# Designing a nanobody against osmotically inducible protein C

A helical lysine, with a long hydrocarbon stem and a charged tip, stands at the centre of this site on osmotically inducible protein C from the Bacteroidota/Chlorobiota group. All structures and outcomes here are computed predictions, and none has been tested by experiment.

Target sequence: MKVNIERLDDAFHMRASNENGNTIEMDTSASHGGSGQGVSPMQLLLAGVGGCSAIDIISILKKQKQPLGKFTIEVDGSRVDATPSVFEKIKVTYRLHGDLDENKVRKAIDLSVEKYCSVSKMLEKTAEIETAFEIIRD

Starting nanobody: QVKLEESGGGLVQAGGSLRLSCAASGSIDGILDMGWFRQAPGKEREFVADINTFDDFPYYADSVKGRFTIYRDNYKNTVYLQMNSLKPEDTAVYYCNADDLSRGKIYWGQGTQVTVSS

Numbering is sequential along each chain and follows no antibody scheme. The central lysine is target Lys63, initially paired with binder Asp33 and Asp99. Nearby, target Ile60, Leu111 and Tyr116 offer hydrophobic surface. Each variant is made from the incumbent, the best design so far, and compared with it. All mutations are in the binder.

1. What do p.Asp29Ile, p.Ile31Phe and p.Tyr59Ala do together? Result: predicted binding is much weaker, and the starting design stays. In CDR1, Asp29 had a salt bridge and a backbone hydrogen bond to target Lys115, while Ile31 grazed target Tyr116. In CDR2, Tyr59 lay along target Lys63, Gln64 and Lys65. Losing the charge or the ring could matter, but the variant cannot be placed reliably and no mutation can be singled out.

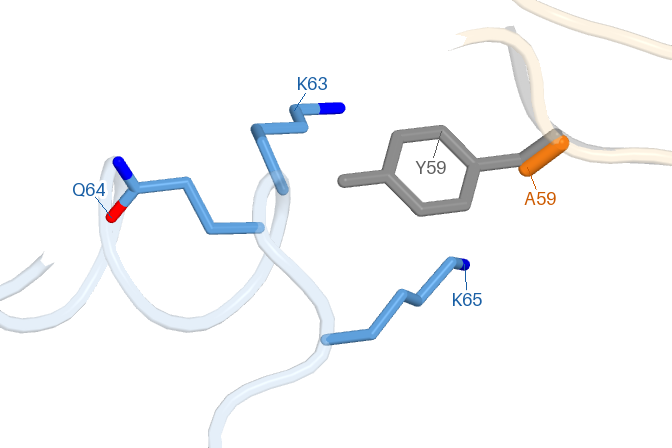
The p.Tyr59Ala site, overlaid on the earlier pose beside target Lys63, Gln64 and Lys65, with the old side chain gray, the new one orange and target residues blue. Here and below, any dashes link polar atoms that lie close in one sampled model; the text counts only contacts that most of the models share.

2. How does p.Ile31Leu fare alone? Result: it is predicted to be neutral and is not kept. Leu31 gains a backbone hydrogen bond to target Tyr116. Meanwhile, binder Asn52 loses its bond to the target Lys63 backbone and binder Ser102 leaves Tyr116, so gains and losses may cancel.

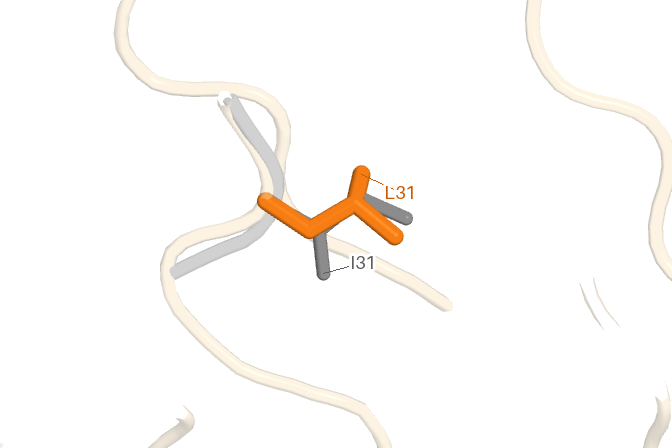
The p.Ile31Leu site, with no target residue near enough to draw.

3. What follows from p.Asn52Leu in CDR2? Result: it is expected to enhance affinity, and the variant becomes the incumbent. Asn52 hydrogen-bonded to the backbone of target Lys63, whereas Leu52 rests against Lys63 and Gln64. Covering their hydrocarbon stems plausibly outweighs that bond, even though binder Tyr59 also loses its bond to Lys63 and binder Leu32 its contact with target Tyr116.

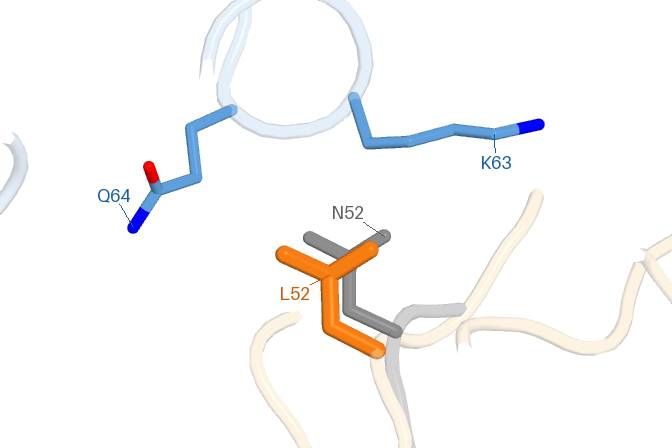
The p.Asn52Leu site with target Lys63 and Gln64.

4. What is the effect of p.Leu32Asp, p.Asp33Glu and p.Asp99Asn? Result: the set is computed to be strongly unfavorable and is dropped. Leu32 touched target Ile60 and Lys63, and both aspartates formed salt bridges with that lysine. No dependable pose emerges. A charge beside Ile60 and disturbed pairing with Lys63 are both possible causes.

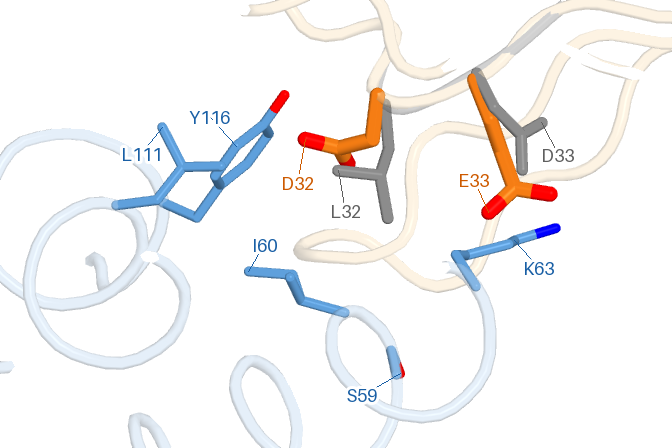
Mutations p.Leu32Asp and p.Asp33Glu, overlaid on the earlier pose near target Ile60, Lys63 and Tyr116.

5. How do p.Asp29Gln, p.Leu32Ser, p.Leu52Glu and p.Leu101Ile perform? Result: the variant is far less likely to bind, by the model, and the incumbent stands. Asp29 bonded through its backbone to target Lys115, and the leucines together covered target Asp56, Ile60, Lys63, Gln64 and Tyr116. Polar residues at 32 and 52 may strip away useful nonpolar contact, although the new arrangement is too uncertain to read.

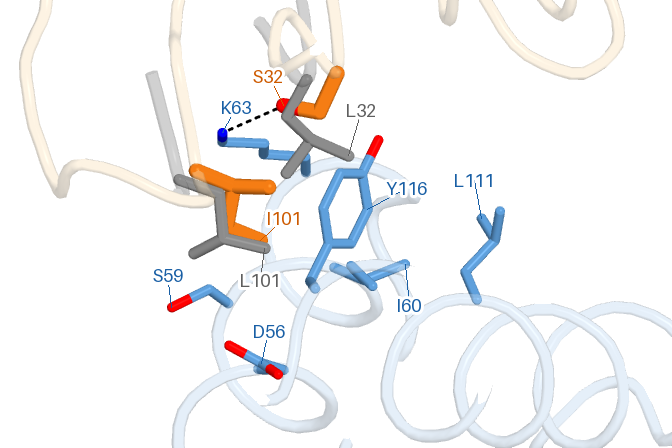
Mutations p.Leu101Ile and p.Leu32Ser near target Asp56, Ile60, Lys63 and Tyr116.

6. What happens with p.Ile31Lys, p.Asp33His, p.Tyr59Arg and p.Ser102Tyr? Result: they are predicted to be highly deleterious and are discarded. Previously, Ile31 and Ser102 bordered target Tyr116, Asp33 paired with target Lys63, and Tyr59 met target Gln64 and Lys65. The model settles on no convincing complex. Added positive charge may be repelled by this lysine-rich surface.

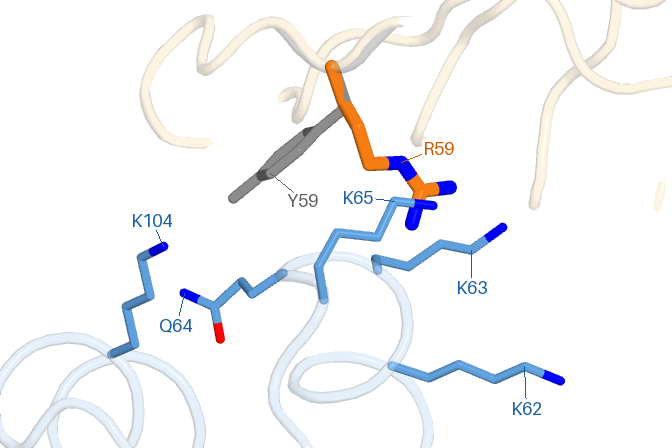
The p.Tyr59Arg site, overlaid on the earlier pose near target Lys63, Gln64, Lys65 and Lys104.

7. What does p.Asp33Asn do by itself? Result: predicted binding is about the same, so Asp33 stays. The salt bridge to target Lys63 becomes a hydrogen bond, and the side chains remain in contact. A neutral polar group seems sufficient here, perhaps because binder Asp99 still supplies a countercharge.

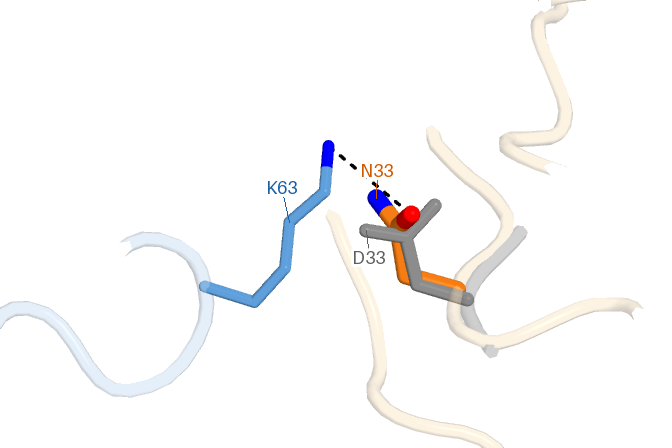
The p.Asp33Asn site with target Lys63.

8. What comes of p.Leu32Phe, p.Asp33Ser and p.Phe57Glu? Result: the combination is computed to be favorable, and all three carry forward. Phe32 retains the contacts with target Ile60 and Lys63 and also reaches target Ser59. Ser33 replaces the salt bridge to Lys63 with a hydrogen bond. Position 57 has no persistent contact before or after, though an acid may suit the positive surroundings. The credit cannot be divided among them.

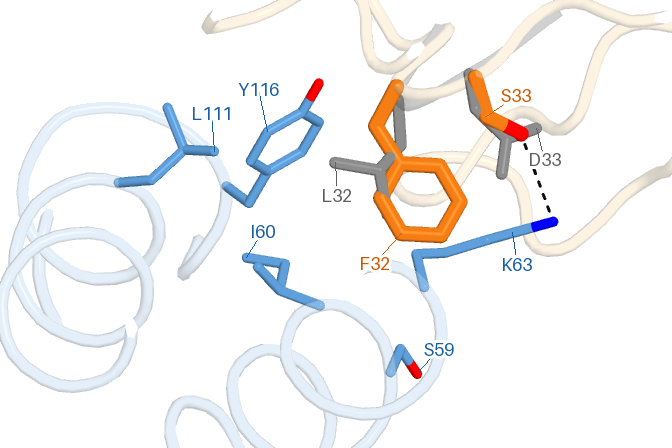
Mutations p.Leu32Phe and p.Asp33Ser near target Ser59, Ile60 and Lys63.

9. How does p.Leu101Val in CDR3 fare? Result: it is expected to reduce affinity sharply, and leucine stays. The shorter valine still meets target Asp56 and Tyr116 but no longer reaches Ile60, suggesting that reach matters. Binder Phe54 also loses target Gln64. New contacts, from binder Phe32 to Tyr116 and a salt bridge from binder Asp50 to target Lys63, do not compensate.

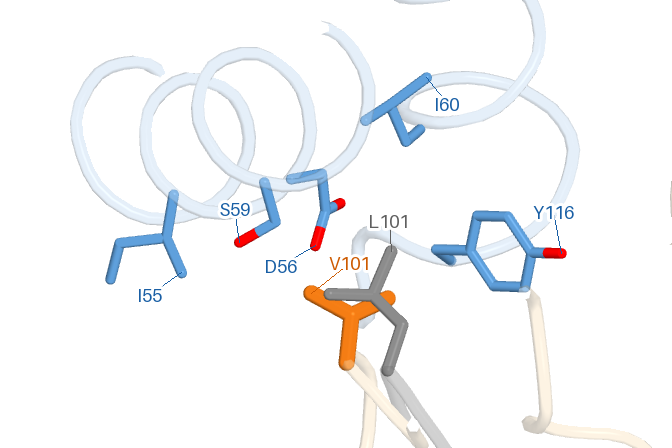
The p.Leu101Val site with target Asp56, Ile60 and Tyr116.

10. What about p.Phe32Met, p.Ser33Gln and p.Asp99Thr? Result: predicted binding is weaker, and none is kept. Met32 touches the same target residues as Phe32. Gln33 loses the hydrogen bond to target Lys63, and Thr99 offers a hydrogen bond in place of a salt bridge. Leaving that lysine without an acid at either position is a plausible cost.

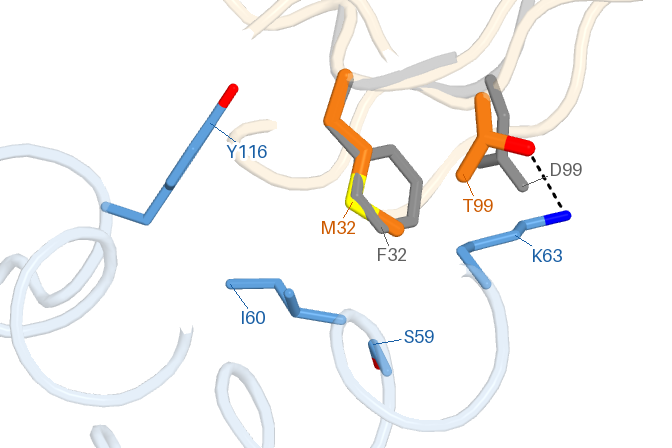
Mutations p.Phe32Met and p.Asp99Thr near target Ser59, Ile60 and Lys63.

11. What do p.Phe32Met, p.Phe54Trp, p.Pro58Ala and p.Tyr59His do? Result: together they are predicted to be beneficial, giving a new incumbent. Trp54 spreads a larger ring over the same target residues, Ile60, Gln64, Lys107 and Leu111. Met32 gives up Ile60, His59 keeps target Lys65 but loses Gln64, and position 58 remains without lasting contact. Binder Asp29 regains its salt bridge to target Lys115. That bridge and the larger ring may help, but neither is tested alone.

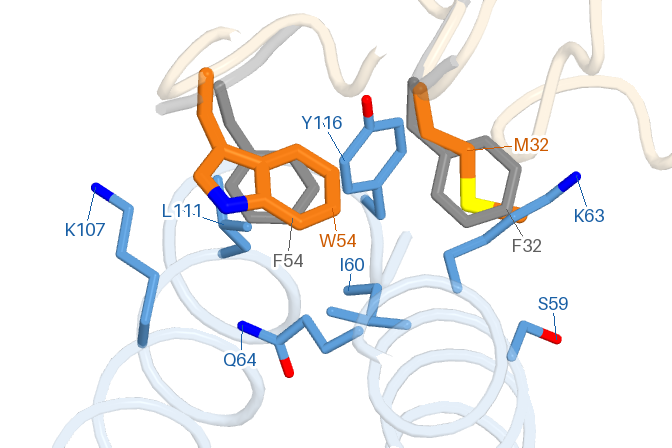
Mutations p.Phe54Trp and p.Phe32Met near target Ile60, Lys63, Gln64, Lys107 and Leu111.

12. How does the design respond to p.Ser33Ala, p.Trp54Ser and p.Leu101Arg? Result: by the model, it is much less likely to bind, and the incumbent remains. The mutations remove the hydroxyl bonded to target Lys63 and the ring over target Ile60 and Leu111, and put a charge where leucine met Ile60 and target Tyr116. Any could be costly, and there is no trustworthy pose to tell them apart.

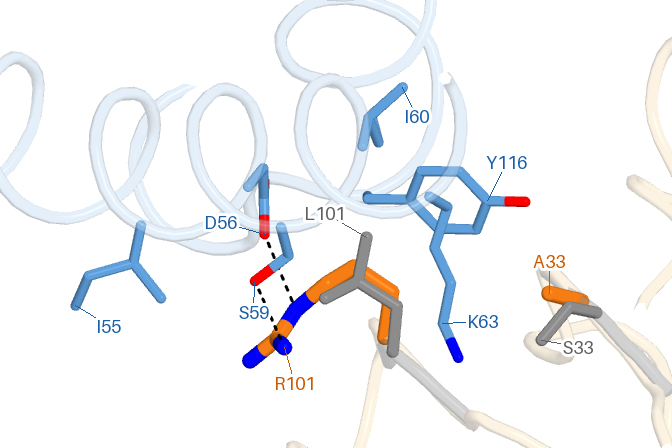
Mutations p.Leu101Arg and p.Ser33Ala near target Asp56, Ile60, Lys63 and Tyr116.

13. What follows from p.Asp29Arg, p.Gly30Leu and p.Leu52Tyr? Result: the set is computed to be very unfavorable and is dropped. Asp29 paired with target Lys115, the Gly30 backbone bonded to target Tyr116, and Leu52 lay against target Lys63 and Gln64. Charge repulsion and crowding are reasonable guesses, as the variant's placement is unresolved.

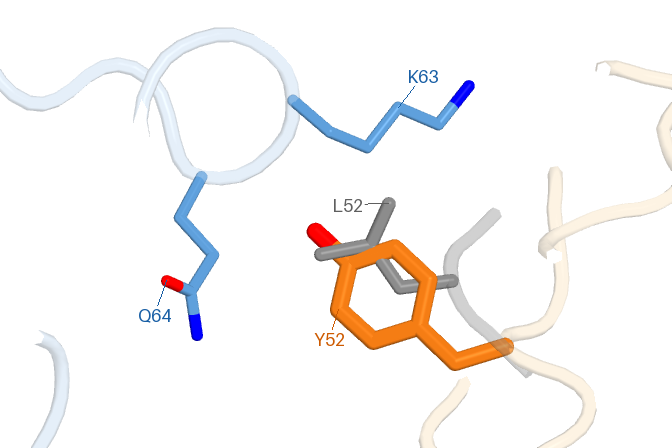
The p.Leu52Tyr site with target Lys63 and Gln64.

14. What is the effect of p.Asp50Gln in CDR2? Result: expected affinity is essentially unchanged, and Asp50 stays. The aspartate only brushes target Lys63, while the longer glutamine hydrogen-bonds to its backbone. Such a bond may do little more than replace one with water.

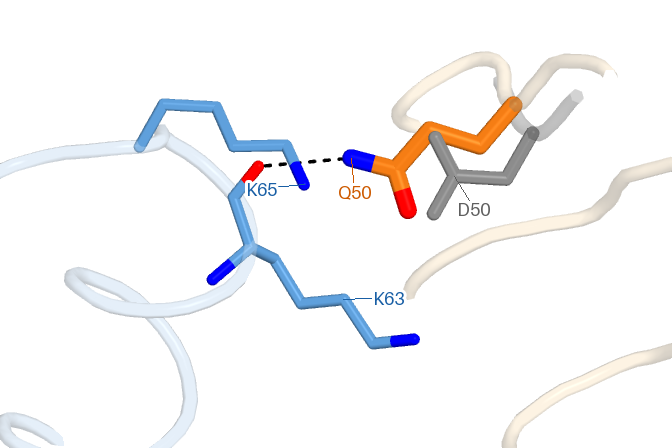
The p.Asp50Gln site with target Lys63 and Lys65.

15. How does p.Asp29Glu perform? Result: it is predicted to be neutral and is not adopted. Glu29 keeps the backbone hydrogen bond to target Lys115 but loses the salt bridge. This suggests that the bridge itself contributes little, at least while the residue remains acidic.

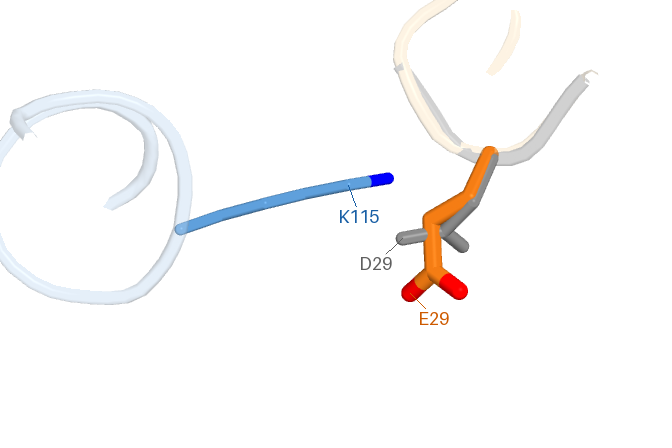
The p.Asp29Glu site with target Lys115.

16. What happens with p.Met32Leu, p.Trp54Phe and p.Ser102Ala? Result: predicted binding holds about level, and the incumbent stays. Leu32 keeps target Lys63 and trades Ser59 for Ile60 and Tyr116. Phe54 covers the same residues as tryptophan, and Ala102 still touches Tyr116. Either ring appears workable at 54, although the mutations could be offsetting one another.

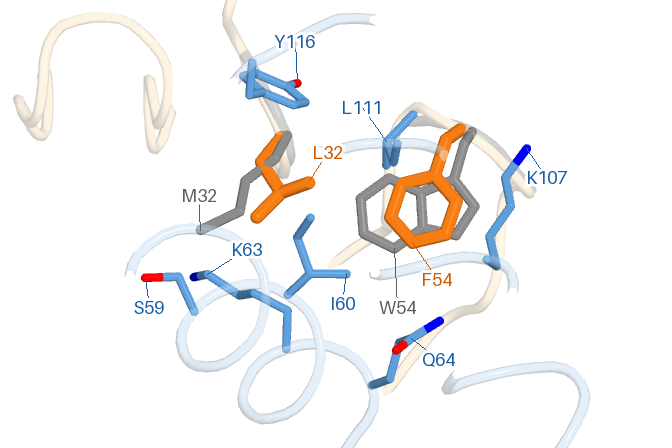
Mutations p.Trp54Phe and p.Met32Leu near target Ile60, Lys63, Leu111 and Tyr116.

17. What does p.Leu101Ile do alone? Result: it is expected to reduce affinity, so leucine is retained. Isoleucine still meets target Asp56, Ile60 and Tyr116. However, binder Gly30 and Ser102 lose their contacts with Tyr116, and binder Asp29 loses its salt bridge to target Lys115. Branching next to the backbone, which valine shares, may shift how the loops sit.

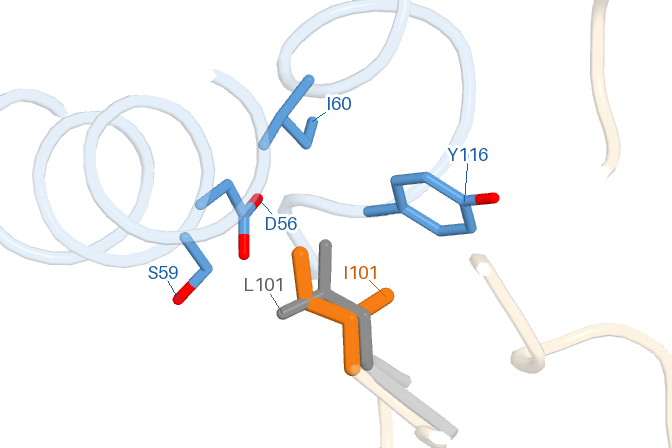
The p.Leu101Ile site with target Asp56, Ser59, Ile60 and Tyr116.

18. What comes of p.Gly30Tyr, p.Met32Gln and p.Leu101Tyr? Result: they are predicted to be strongly deleterious and are not kept. Tyr30 leans on target Lys115 and Tyr116 but lacks glycine's backbone bond, and Gln32 trades target Ser59 for Tyr116. Tyr101 gains hydrogen bonding to target Asp56 while losing Ile60. Binder Asp29, Ser33 and Ser102 also lose contacts, suggesting that the bulky rings displace their neighbours.

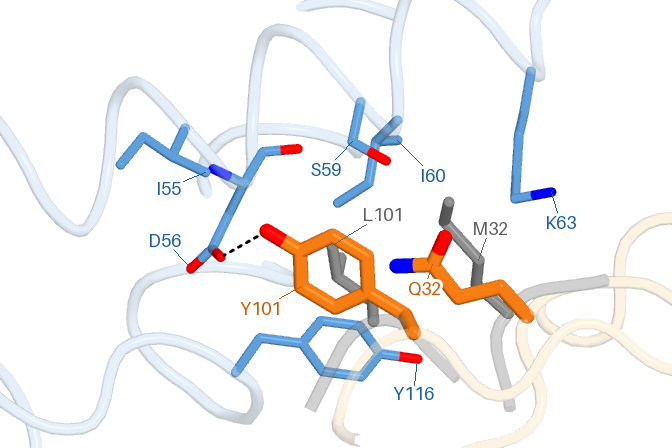
Mutations p.Leu101Tyr and p.Met32Gln near target Asp56, Ile60, Lys63 and Tyr116.

The best design overall is variant 11, whose predicted binding is much stronger than that of the start. It carries p.Leu32Met, p.Asp33Ser, p.Asn52Leu, p.Phe54Trp, p.Phe57Glu, p.Pro58Ala and p.Tyr59His. Its interface is modelled with confidence and includes a salt bridge from binder Glu57 to target Lys104, which was not evident when that mutation entered.

Final nanobody: QVKLEESGGGLVQAGGSLRLSCAASGSIDGIMSMGWFRQAPGKEREFVADILTWDDEAHYADSVKGRFTIYRDNYKNTVYLQMNSLKPEDTAVYYCNADDLSRGKIYWGQGTQVTVSS

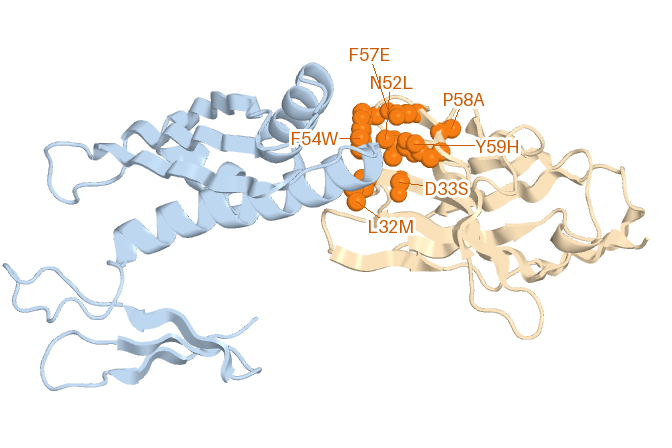
The whole final complex, with the target pale blue, the binder pale orange and side chains that differ from the start as orange spheres.

The predictions favor a binder that meets both parts of target Lys63. Its stem suits leucine at binder position 52 and a hydrophobic residue at 32, where leucine, phenylalanine and methionine all appear workable. Its tip suits Asp99 together with a small hydrogen-bonding residue at 33, which need not be charged. Around target Ile60, the predictions favor an aromatic ring at binder position 54, reaching target Leu111, and leucine at 101, reaching target Tyr116. The two leucines have the clearest support from single mutations.

At the edges, the favored design keeps an acid at 29 near target Lys115 and glycine at 30 beside Tyr116. The predictions argue against valine or isoleucine at 101. On the less direct evidence of combined mutations, they also argue against added positive charge, polar replacements for the hydrophobic contacts, and bulky rings at 30, 52 or 101.